# Nanobody design against a DUF4314 domain-containing protein

Target, a DUF4314 domain-containing protein: MDEMNKKRIEVLKLQYPKGCTVELVHMDDEQAPPKGTKGVVIQVDDIGTLHVAWETGSTLGVVPGVDMVRKPGEEIPRHKIF

Starting nanobody, numbered sequentially along the chain: QVQLVESGGGLVQPGGSLRLSCAASGFTFSDYVMTWVRQAPGKGPEWIADINGGGIILRDDSTKGRFTISRDNAKNTLYLQMTSLKPEDTALYYCTASRRWPFGGSDSEEYRGPGTQVTVSS

This is the structural model for those sequences.
């Protein structure tokens, strides 16, 4: 992992700290919870995957390039992270 | 055939502004994470910012507040608005495109433009 990727992961970890509540906007996975499902961030790992404990019981990870989550009550502006 | 073409560079005085464009073709633009990178002579590449197809941005702190990344998916175009330019911003600026954020370890699907030169000098 190069320096640019380390910086990217640092920014991501600041946006989604452990214990942060998120809501699923989009996930490209057949096993994804329904859109709007809420979860709690367990961690952001060293390859940039968000590990989430979804209210459905799933722990399916969020891949930031293709999946989308938001914080509850948050608008999804063009410049927001995730 | 994939193509990325940057434009909008040039010579500008310190304190000035420039808007760079990166016109994309040959792939589904909205499916790709777009990135601005710069490289000054004798230095390694420097990440500026990423923006995914949904408009979510990751950006480096060093140009935060002066540089703004944006995209227009209807026009297949990526932008970098630069303000308060300094001589230290002199570099070749280029865009890249990737199916996912490049911190996952795969570089094989990344496309790169030839770049546009930005020169900040009195």
């Amino acid at each position: 992992m190069d320096e640019m990727n380390k910086k990217r992961i640092e920014v991501l970890k600041l946006q989604y700290p452990k214990g942060c509540t998120v809501e699923l906007v989009h996930m490209d996975d057949e096993q994804a919870p329904p859109k709007g499902t809420k979860g709690v961030v367990i961690q952001v790992d060293d390859i940039g995957t968000l590990h989430v404990a979804w209210e459905t019981g799933s722990t399916l990870g969020v891949v930031p390039g293709v999946d989308m989550v938001r914080k509850p009550g948050e608008e999804i502006p063009r410049h927001k992270i995730f | 055939q994939v193509q990325l073409v940057e434009s909008g560079g040039g010579l500008v005085q310190p304190g000035g502004s420039l808007r760079l464009s990166c016109a994309a073709s040959g792939f589904t633009f909205s499916d790709y994470v777009m990135t601005w990178v710069r490289q000054a002579p004798g230095k390694g590449p420097e990440w500026i910012a990423d923006i995914n197809g949904g408009g979510i941005i990751l950006r480096d702190d060093s140009t935060k507040g002066r540089f703004t990344i944006s995209r227009d998916n209807a026009k297949n175009t990526l932008y970098l608005q630069m303000t308060s330019l300094k001589p230290e911003d002199t570099a070749l600026y280029y865009c890249t495109a990737s199916r996912r954020w490049p911190f996952g370890g795969s570089d094989s699907e990344e496309y790169r433009g030839p770049g546009t030169q930005v020169t900040v000098s009195s």

All structures and changes in binding described here are computed predictions, not measurements.

## CDR2 and its neighbouring loops

The first mutant combines Val33→Phe in CDR1 with Asp50→Glu in CDR2, and is expected to be a weaker binder than its parent, the starting nanobody. One swap adds an aromatic ring and the other lengthens an acidic side chain. Neither sequence can be placed reliably on the target, so contacts cannot explain the difference. Both swaps are discarded, since the parent is always the best design so far.

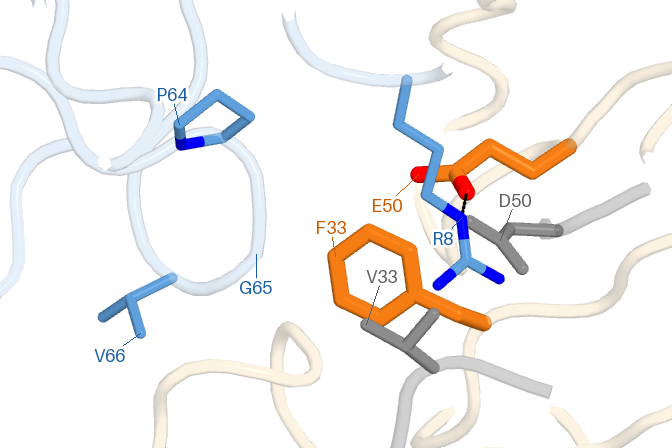
Asp50→Glu and Val33→Phe, with old side chains in gray, new ones in orange, and target Arg8, Pro64, Gly65 and Val66 in blue. These views use one predicted model apiece and draw its polar contacts as dashes; the discussion ignores those that don't recur across predictions.

Pairing Asp50→Gln with Arg100→Lys in CDR3 is predicted to weaken binding. Position 50 loses its negative charge, while position 100 stays positive but trades a guanidinium group for an amine. The binding mode remains uncertain, and the effects of the two swaps cannot be separated.

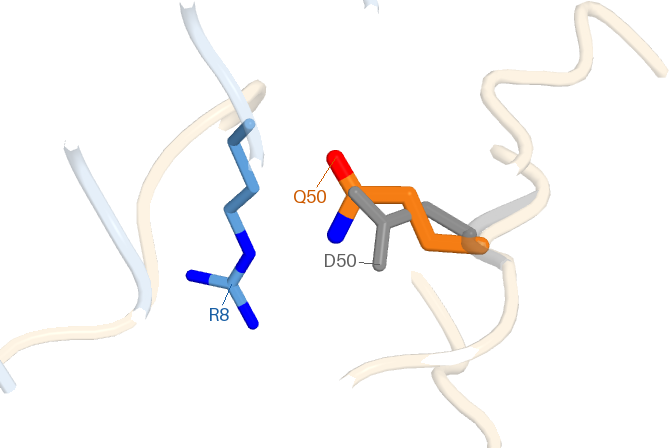
Asp50→Gln beside target Arg8, with the parent laid onto the mutant's pose.

With Gly54→Leu and Leu58→Gly, both in CDR2, the nanobody performs about as well as the parent in silico. This mutant does settle into a defined position: its Leu54 rests against target Val25 and Met68, while its Gly58 only grazes target Arg8 and Gln15. A useful hydrophobic contact at 54 may be offset by the missing side chain at 58. Neither swap is kept.

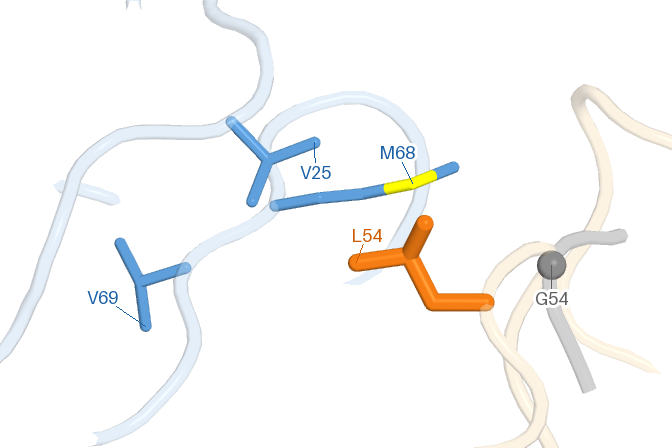
Gly54→Leu with target Val25, Met68 and Val69.

The CDR2 mutant carrying Ile57→Leu and Leu58→Glu underperforms in silico. The first swap merely moves a branch along the side chain, whereas the second replaces a hydrophobic group with a charge. That makes Glu58 the likelier cause on chemical grounds, but there is no dependable structure to check this against.

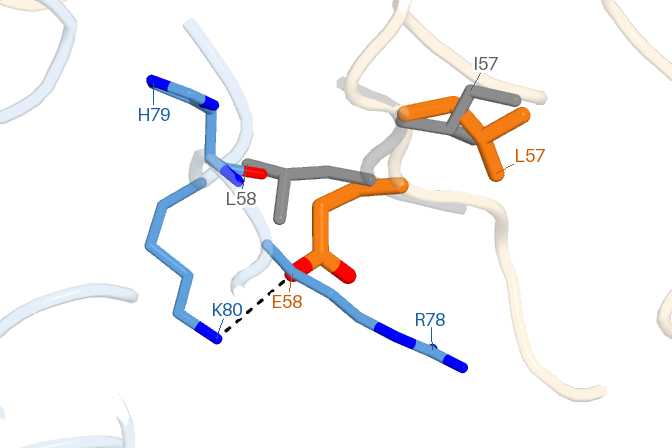
Leu58→Glu and Ile57→Leu near target Arg78, His79 and Lys80, with the parent superimposed on the mutant's pose.

Asn52→Ser with Ile57→Tyr leaves predicted binding about the same. CDR2 takes a smaller polar residue and a larger aromatic one without finding a clear seat on the target, and the parent stays as it is.

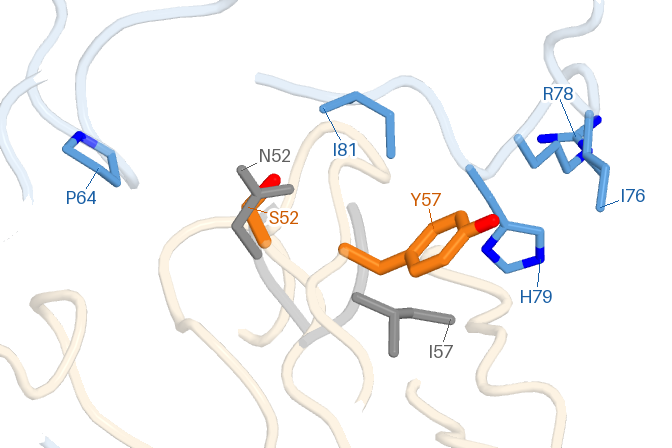
Ile57→Tyr and Asn52→Ser with target Pro64, Ile76, Arg78, His79 and Ile81.

Thr35→Gln in CDR1 and Leu58→Phe in CDR2 are expected to make a weaker binder. Each adds bulk while preserving the broad character of its position, polar at 35 and hydrophobic at 58. The modelled complex is too uncertain to show whether size is the problem.

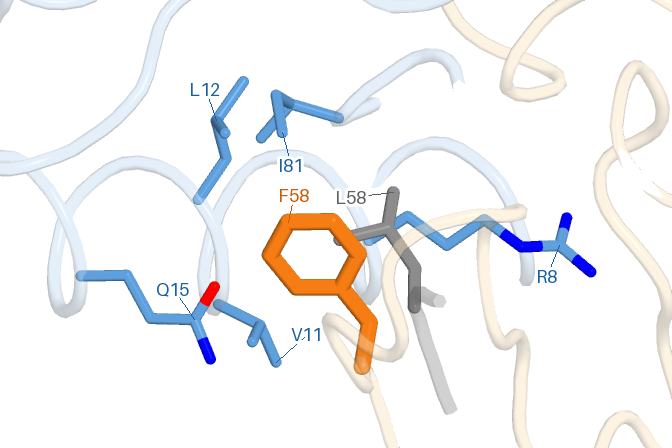
Leu58→Phe with target Arg8, Val11, Leu12, Gln15 and Ile81.

The adjacent swaps Gly55→Arg and Ile56→Val are predicted to weaken binding. Arginine puts a long, positive side chain where CDR2 had a flexible glycine, and valine trims the hydrophobic residue next door. No trustworthy contacts emerge to account for the result.

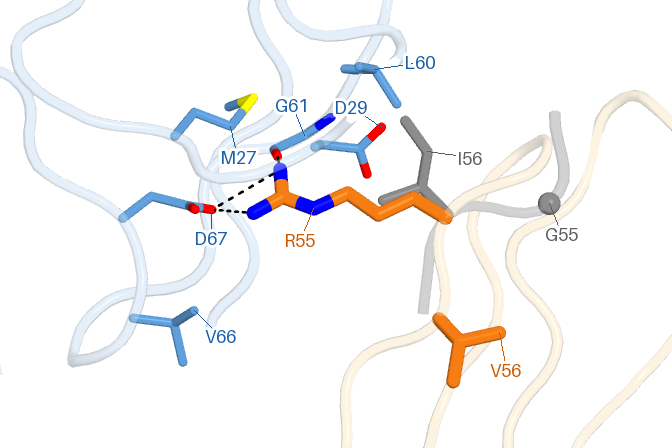
Gly55→Arg and Ile56→Val near target Met27, Asp29, Val66 and Asp67, with the parent laid onto the mutant's pose.

When Gly55→Arg is combined with Phe103→Tyr in CDR3, the mutant also underperforms in silico. Its placement is again unresolved. Arg55 is common to this mutant and the previous one, which suggests that it suits the loop poorly, although it is never tested alone.

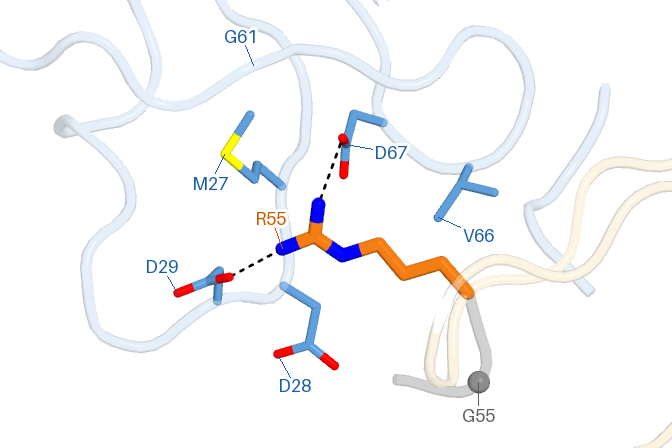
Gly55→Arg near target Met27, Asp28, Asp29 and Asp67, with the parent overlaid on the mutant's pose.

A mutant with Asp50→Glu and, in CDR3, Pro102→Tyr is expected to be a weaker binder. Replacing proline frees the backbone and adds a large ring, but there is no reliable interface in which to judge the effect. Glu50 has now appeared in two mutants predicted to bind less well, so retaining the charge there may not be enough.

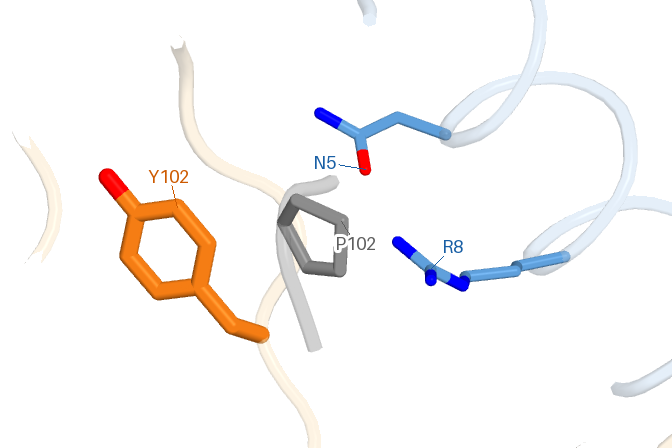
Pro102→Tyr with target Asn5 and Arg8.

Gly54→Tyr together with Ile56→Gln, both in CDR2, is predicted to strengthen binding. The nanobody now adopts a defined pose in which both new side chains lie against Met68, on a strand of the target. Its Gln56 also hydrogen-bonds to the backbone of target Val69.

Methionine's flexible, sulfur-containing side chain is a good partner for an aromatic ring, and glutamine can satisfy an exposed backbone group as isoleucine cannot. The earlier Leu54 also reaches target Met68, which hints that a sizeable side chain at 54 helps to locate the loop. The credit nevertheless belongs to the pair, and this mutant becomes the parent.

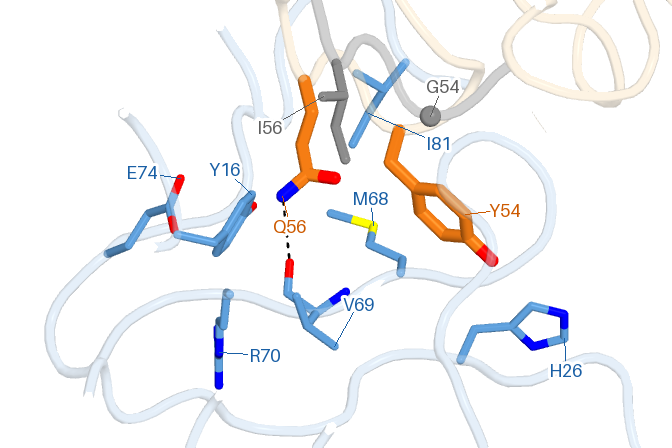
Ile56→Gln and Gly54→Tyr with target Tyr16, His26, Met68, Val69, Arg70 and Glu74.

## Around target Arg8 and Pro64

Gly53→Ala in CDR2 with Pro102→Leu in CDR3 roughly matches the new parent in silico. In the parent, Pro102 sits against target Arg8 and its backbone hydrogen-bonds to target Asn5. Leucine keeps the Arg8 contact and reaches target Gly48, but lacks the hydrogen bond. The nanobody's Ala53 just brushes target Lys80, where glycine has no consistent partner.

Elsewhere, nanobody Gln56 gains a hydrogen bond to target Glu74, and nanobody Asp60 a salt bridge with target Lys7. Against that, its Pro45, Trp101 and Phe103 lose their packing with target Met4, Gly65 and Arg8, respectively. The changes appear to cancel, and the swaps are not kept.

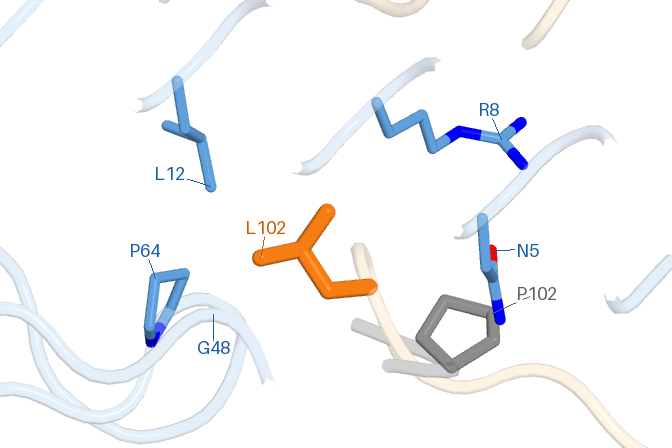
Pro102→Leu with target Asn5, Arg8, Leu12, Gly48 and Pro64.

Thr35→Trp and Asp50→Thr together are predicted to weaken binding greatly. The parent's Asp50 lies against Arg8 on the target's N-terminal helix and forms a salt bridge with it, while its Thr35 makes only glancing contact with the same arginine. The mutant no longer docks convincingly. Threonine cannot supply the countercharge, and tryptophan may crowd the space the arginine occupies, so either swap could be responsible.

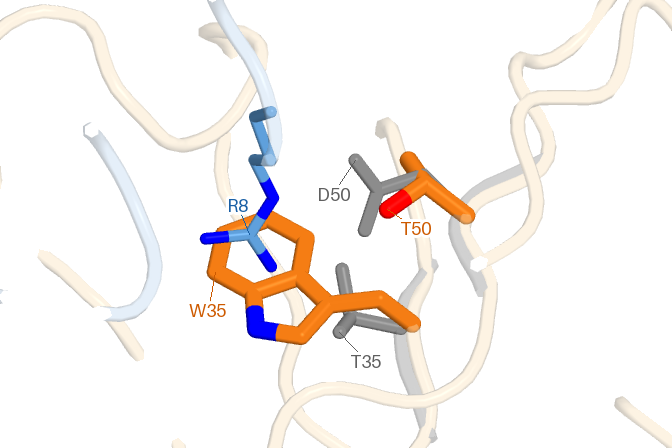
Asp50→Thr and Thr35→Trp around target Arg8, with the mutant laid onto the parent's pose.

Combining Gly53→Leu with Phe103→Tyr makes little difference to predicted binding. The parent's Phe103 nestles among target Asn5, Arg8, Ile9, Leu12 and Gly48. Tyrosine here retains Arg8 and Leu12 and picks up target Ile47, but gives up the rest. Nanobody Leu53 scarcely reaches target Gly65, and nanobody Asp60 gains a salt bridge with target Lys7. The added hydroxyl finds no hydrogen-bond partner on the target, and the parent is unchanged.

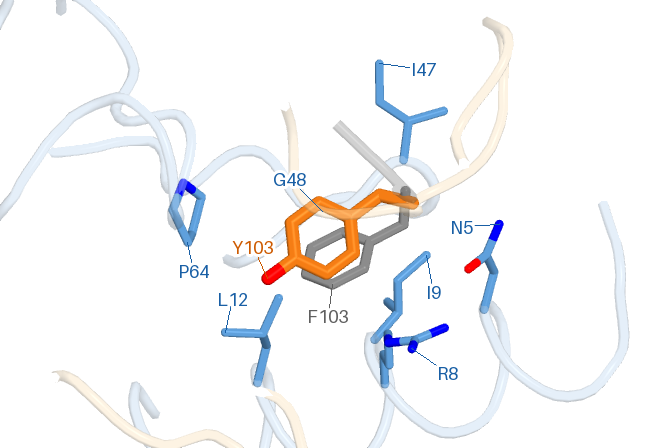
Phe103→Tyr among target Asn5, Arg8, Ile9, Leu12, Ile47, Gly48 and Pro64.

With Phe103→Tyr and its CDR3 neighbour Gly104→Leu, the nanobody is expected to be a much stronger binder. This time Tyr103 preserves all of phenylalanine's contacts, and it both presses against target Pro64 and hydrogen-bonds to that residue's backbone. Nanobody Leu104 lies against target Gly65, whereas glycine only skims target Ile47. The predicted gain comes even though nanobody Val37 and Arg100 lose contact with target Met4 and Val66, respectively.

Tyr103 makes no such hydrogen bond in the previous mutant, so the two swaps plausibly cooperate. Leucine is less flexible than glycine and may hold the loop where the ring can bridge the target's helix and its Pro64 loop. Both swaps are carried forward into the new parent.

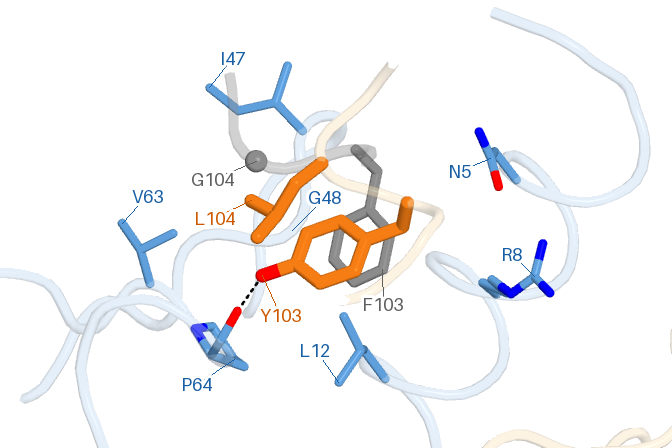
Phe103→Tyr and Gly104→Leu with target Asn5, Arg8, Leu12, Ile47, Gly48, Val63 and Pro64.

## The target helix from Val11 to Gln15

The CDR2 mutant Gly53→Ala plus Ile57→Thr underperforms this parent by a wide margin in silico. The backbone of the parent's Ile57 hydrogen-bonds to target Gln15, a residue that Thr57 hardly reaches. Position 53 has no lasting contact before or after. Nanobody Gln56 also loses its packing with target Ile76.

CDR3 gains a backbone hydrogen bond from Tyr103 to target Asn5 and a contact between Leu104 and target Val63, evidently without making up the loss. Because the bond at 57 involves the main chain, threonine may act indirectly, by changing how this stretch of CDR2 sits.

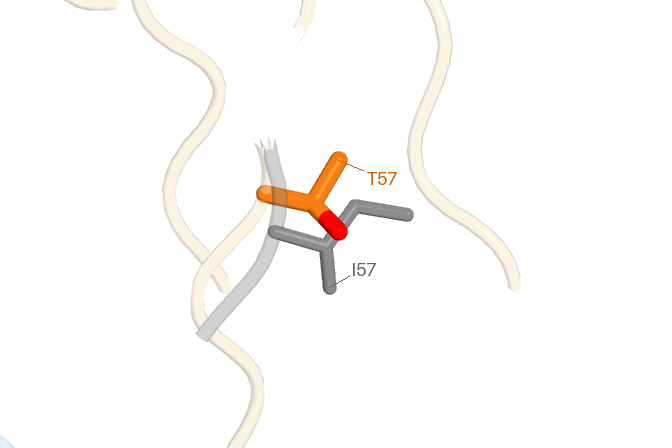
Ile57→Thr, with no target residue near enough to be drawn.

Leu58→Glu with Tyr103→Ile is predicted to weaken binding severely. In the parent, Leu58 covers target Val11 and Leu12, and Tyr103 meets the same helix while bonding to target Pro64. The mutant has no well-defined binding mode. Glutamate would bring a charge onto a hydrophobic patch, and isoleucine has neither the ring nor the hydroxyl of tyrosine. Both are plausible causes, and their shares are unknown.

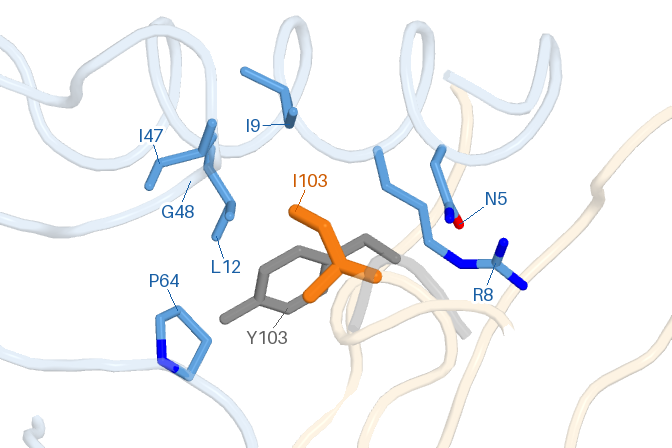
Tyr103→Ile among target Asn5, Arg8, Ile9, Leu12, Ile47, Gly48 and Pro64.

## Around target Gly65, Met68 and Lys80

Asn52→Val in CDR2 and Leu104→Ala in CDR3 are expected to give a much weaker binder. Alanine loses leucine's contact with target Gly65 and only grazes target Ile47 and Val63. Nanobody Val52 now meets that glycine, whereas Asn52 lightly touches target Met68.

Further along CDR2, Gln56 loses both its hydrogen bond to target Val69 and its contact with target Ile76, and Ile57 loses its bond to target Gln15. The pattern suggests that CDR2 shifts, at a cost that the new valine contact does not repay.

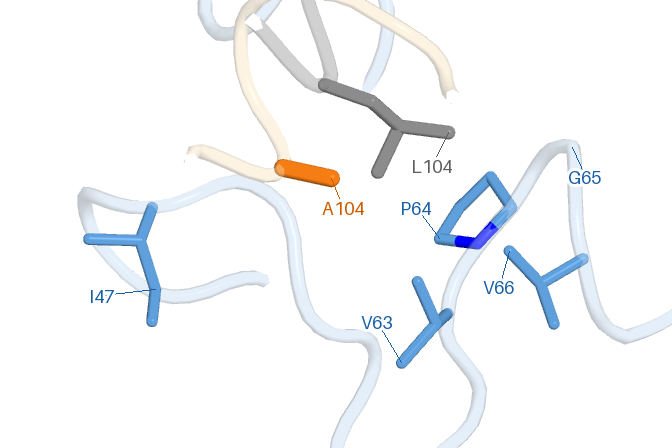
Leu104→Ala with target Ile47, Val63, Pro64, Gly65 and Val66.

Gly53→Ser combined with the reversion Leu104→Gly underperforms heavily in silico. Nanobody Gly104 has no stable contact, and Ser53 merely brushes target Lys80. The hydrogen bonds from nanobody Tyr103 to target Pro64 and from nanobody Ile57 to target Gln15 both disappear.

New packing of nanobody Val37 and Tyr54 against target Met4 and His26 does not compensate, nor does a bond from the Tyr103 backbone to target Asn5. Serine's role is not isolated, but the result fits the idea that tyrosine needs a side chain at 104 to help position it.

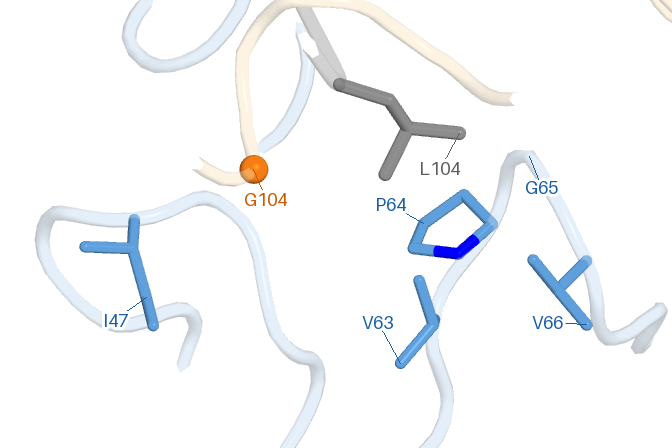
Leu104→Gly with target Ile47, Val63, Pro64, Gly65 and Val66.

The CDR2 pair Asn52→Asp and Gly53→Ala outperforms the parent in silico. Asp52 makes no persistent contact, giving up asparagine's light touch on target Met68, and Ala53 only skims target His79 and Lys80. Nanobody Val37 regains target Met4. Meanwhile, nanobody Asp50 stops packing against target Arg8 but keeps the salt bridge, and nanobody Gln56 loses its links to target Val69 and Ile76.

These contacts do not readily explain the predicted gain. An extra negative charge may complement the target's basic C-terminal stretch, or alanine may steady the loop. Both swaps are kept.

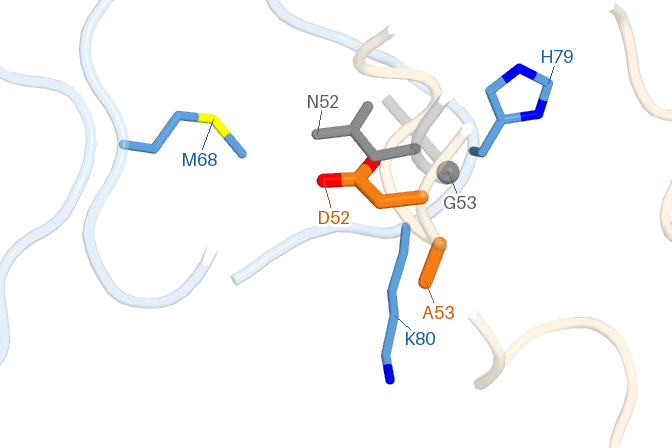
Gly53→Ala and Asn52→Asp with target Met68, His79 and Lys80.

## The whole interface

That last mutant is the best design overall. It carries Asn52→Asp, Gly53→Ala, Gly54→Tyr, Ile56→Gln, Phe103→Tyr and Gly104→Leu, has a confidently modelled interface, and is expected to be a much stronger binder than the starting nanobody.

Final sequence: QVQLVESGGGLVQPGGSLRLSCAASGFTFSDYVMTWVRQAPGKGPEWIADIDAYGQILRDDSTKGRFTISRDNAKNTLYLQMTSLKPEDTALYYCTASRRWPYLGSDSEEYRGPGTQVTVSS

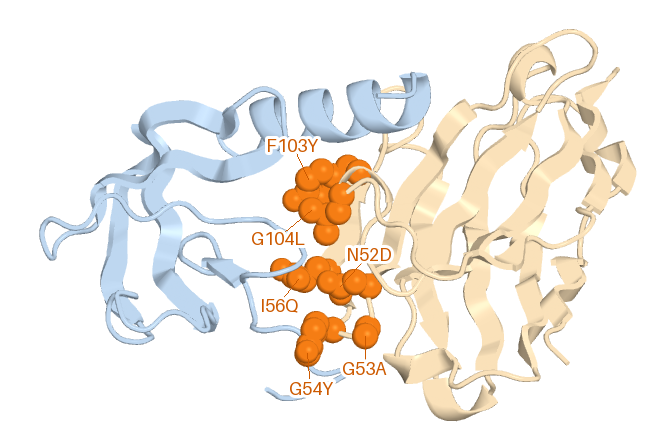
The final complex, with the target in pale blue, the nanobody in pale orange and side chains that differ from the start as orange spheres.

The predictions favor a nanobody that covers the target's N-terminal helix with hydrophobic groups and answers its positive charges with acids. Framework Val37, Pro45 and Trp47 gather around target Met4, with the tryptophan extending to target Lys7, Arg8 and Val11. Nanobody Leu58 covers target Arg8, Val11 and Leu12. Nanobody Asp50 and Asp60 pair with target Arg8 and Lys7, respectively, and away from the helix its Asp31 pairs with target Lys80.

In CDR3, the favored arrangement puts Trp101 on target Pro64 and Gly65, Pro102 against target Arg8 with a backbone bond to target Asn5, and a tyrosine at 103 that spans from the helix to the backbone of target Pro64. Leucine is preferred beside it at 104, probably as support, since it is not among the final design's main contacts. In CDR2, the predictions favor an aromatic Tyr54 and a long, polar Gln56 against target Met68 and Pro77, accompanied by Asp52 and Ala53.

The predictions argue against replacing the nanobody's Asp50, placing arginine at 55, threonine at 57 or glutamate at 58, removing the ring at 103, and shrinking Leu104. Each of these warnings rests on paired swaps, so those seen in more than one mutant deserve the most weight.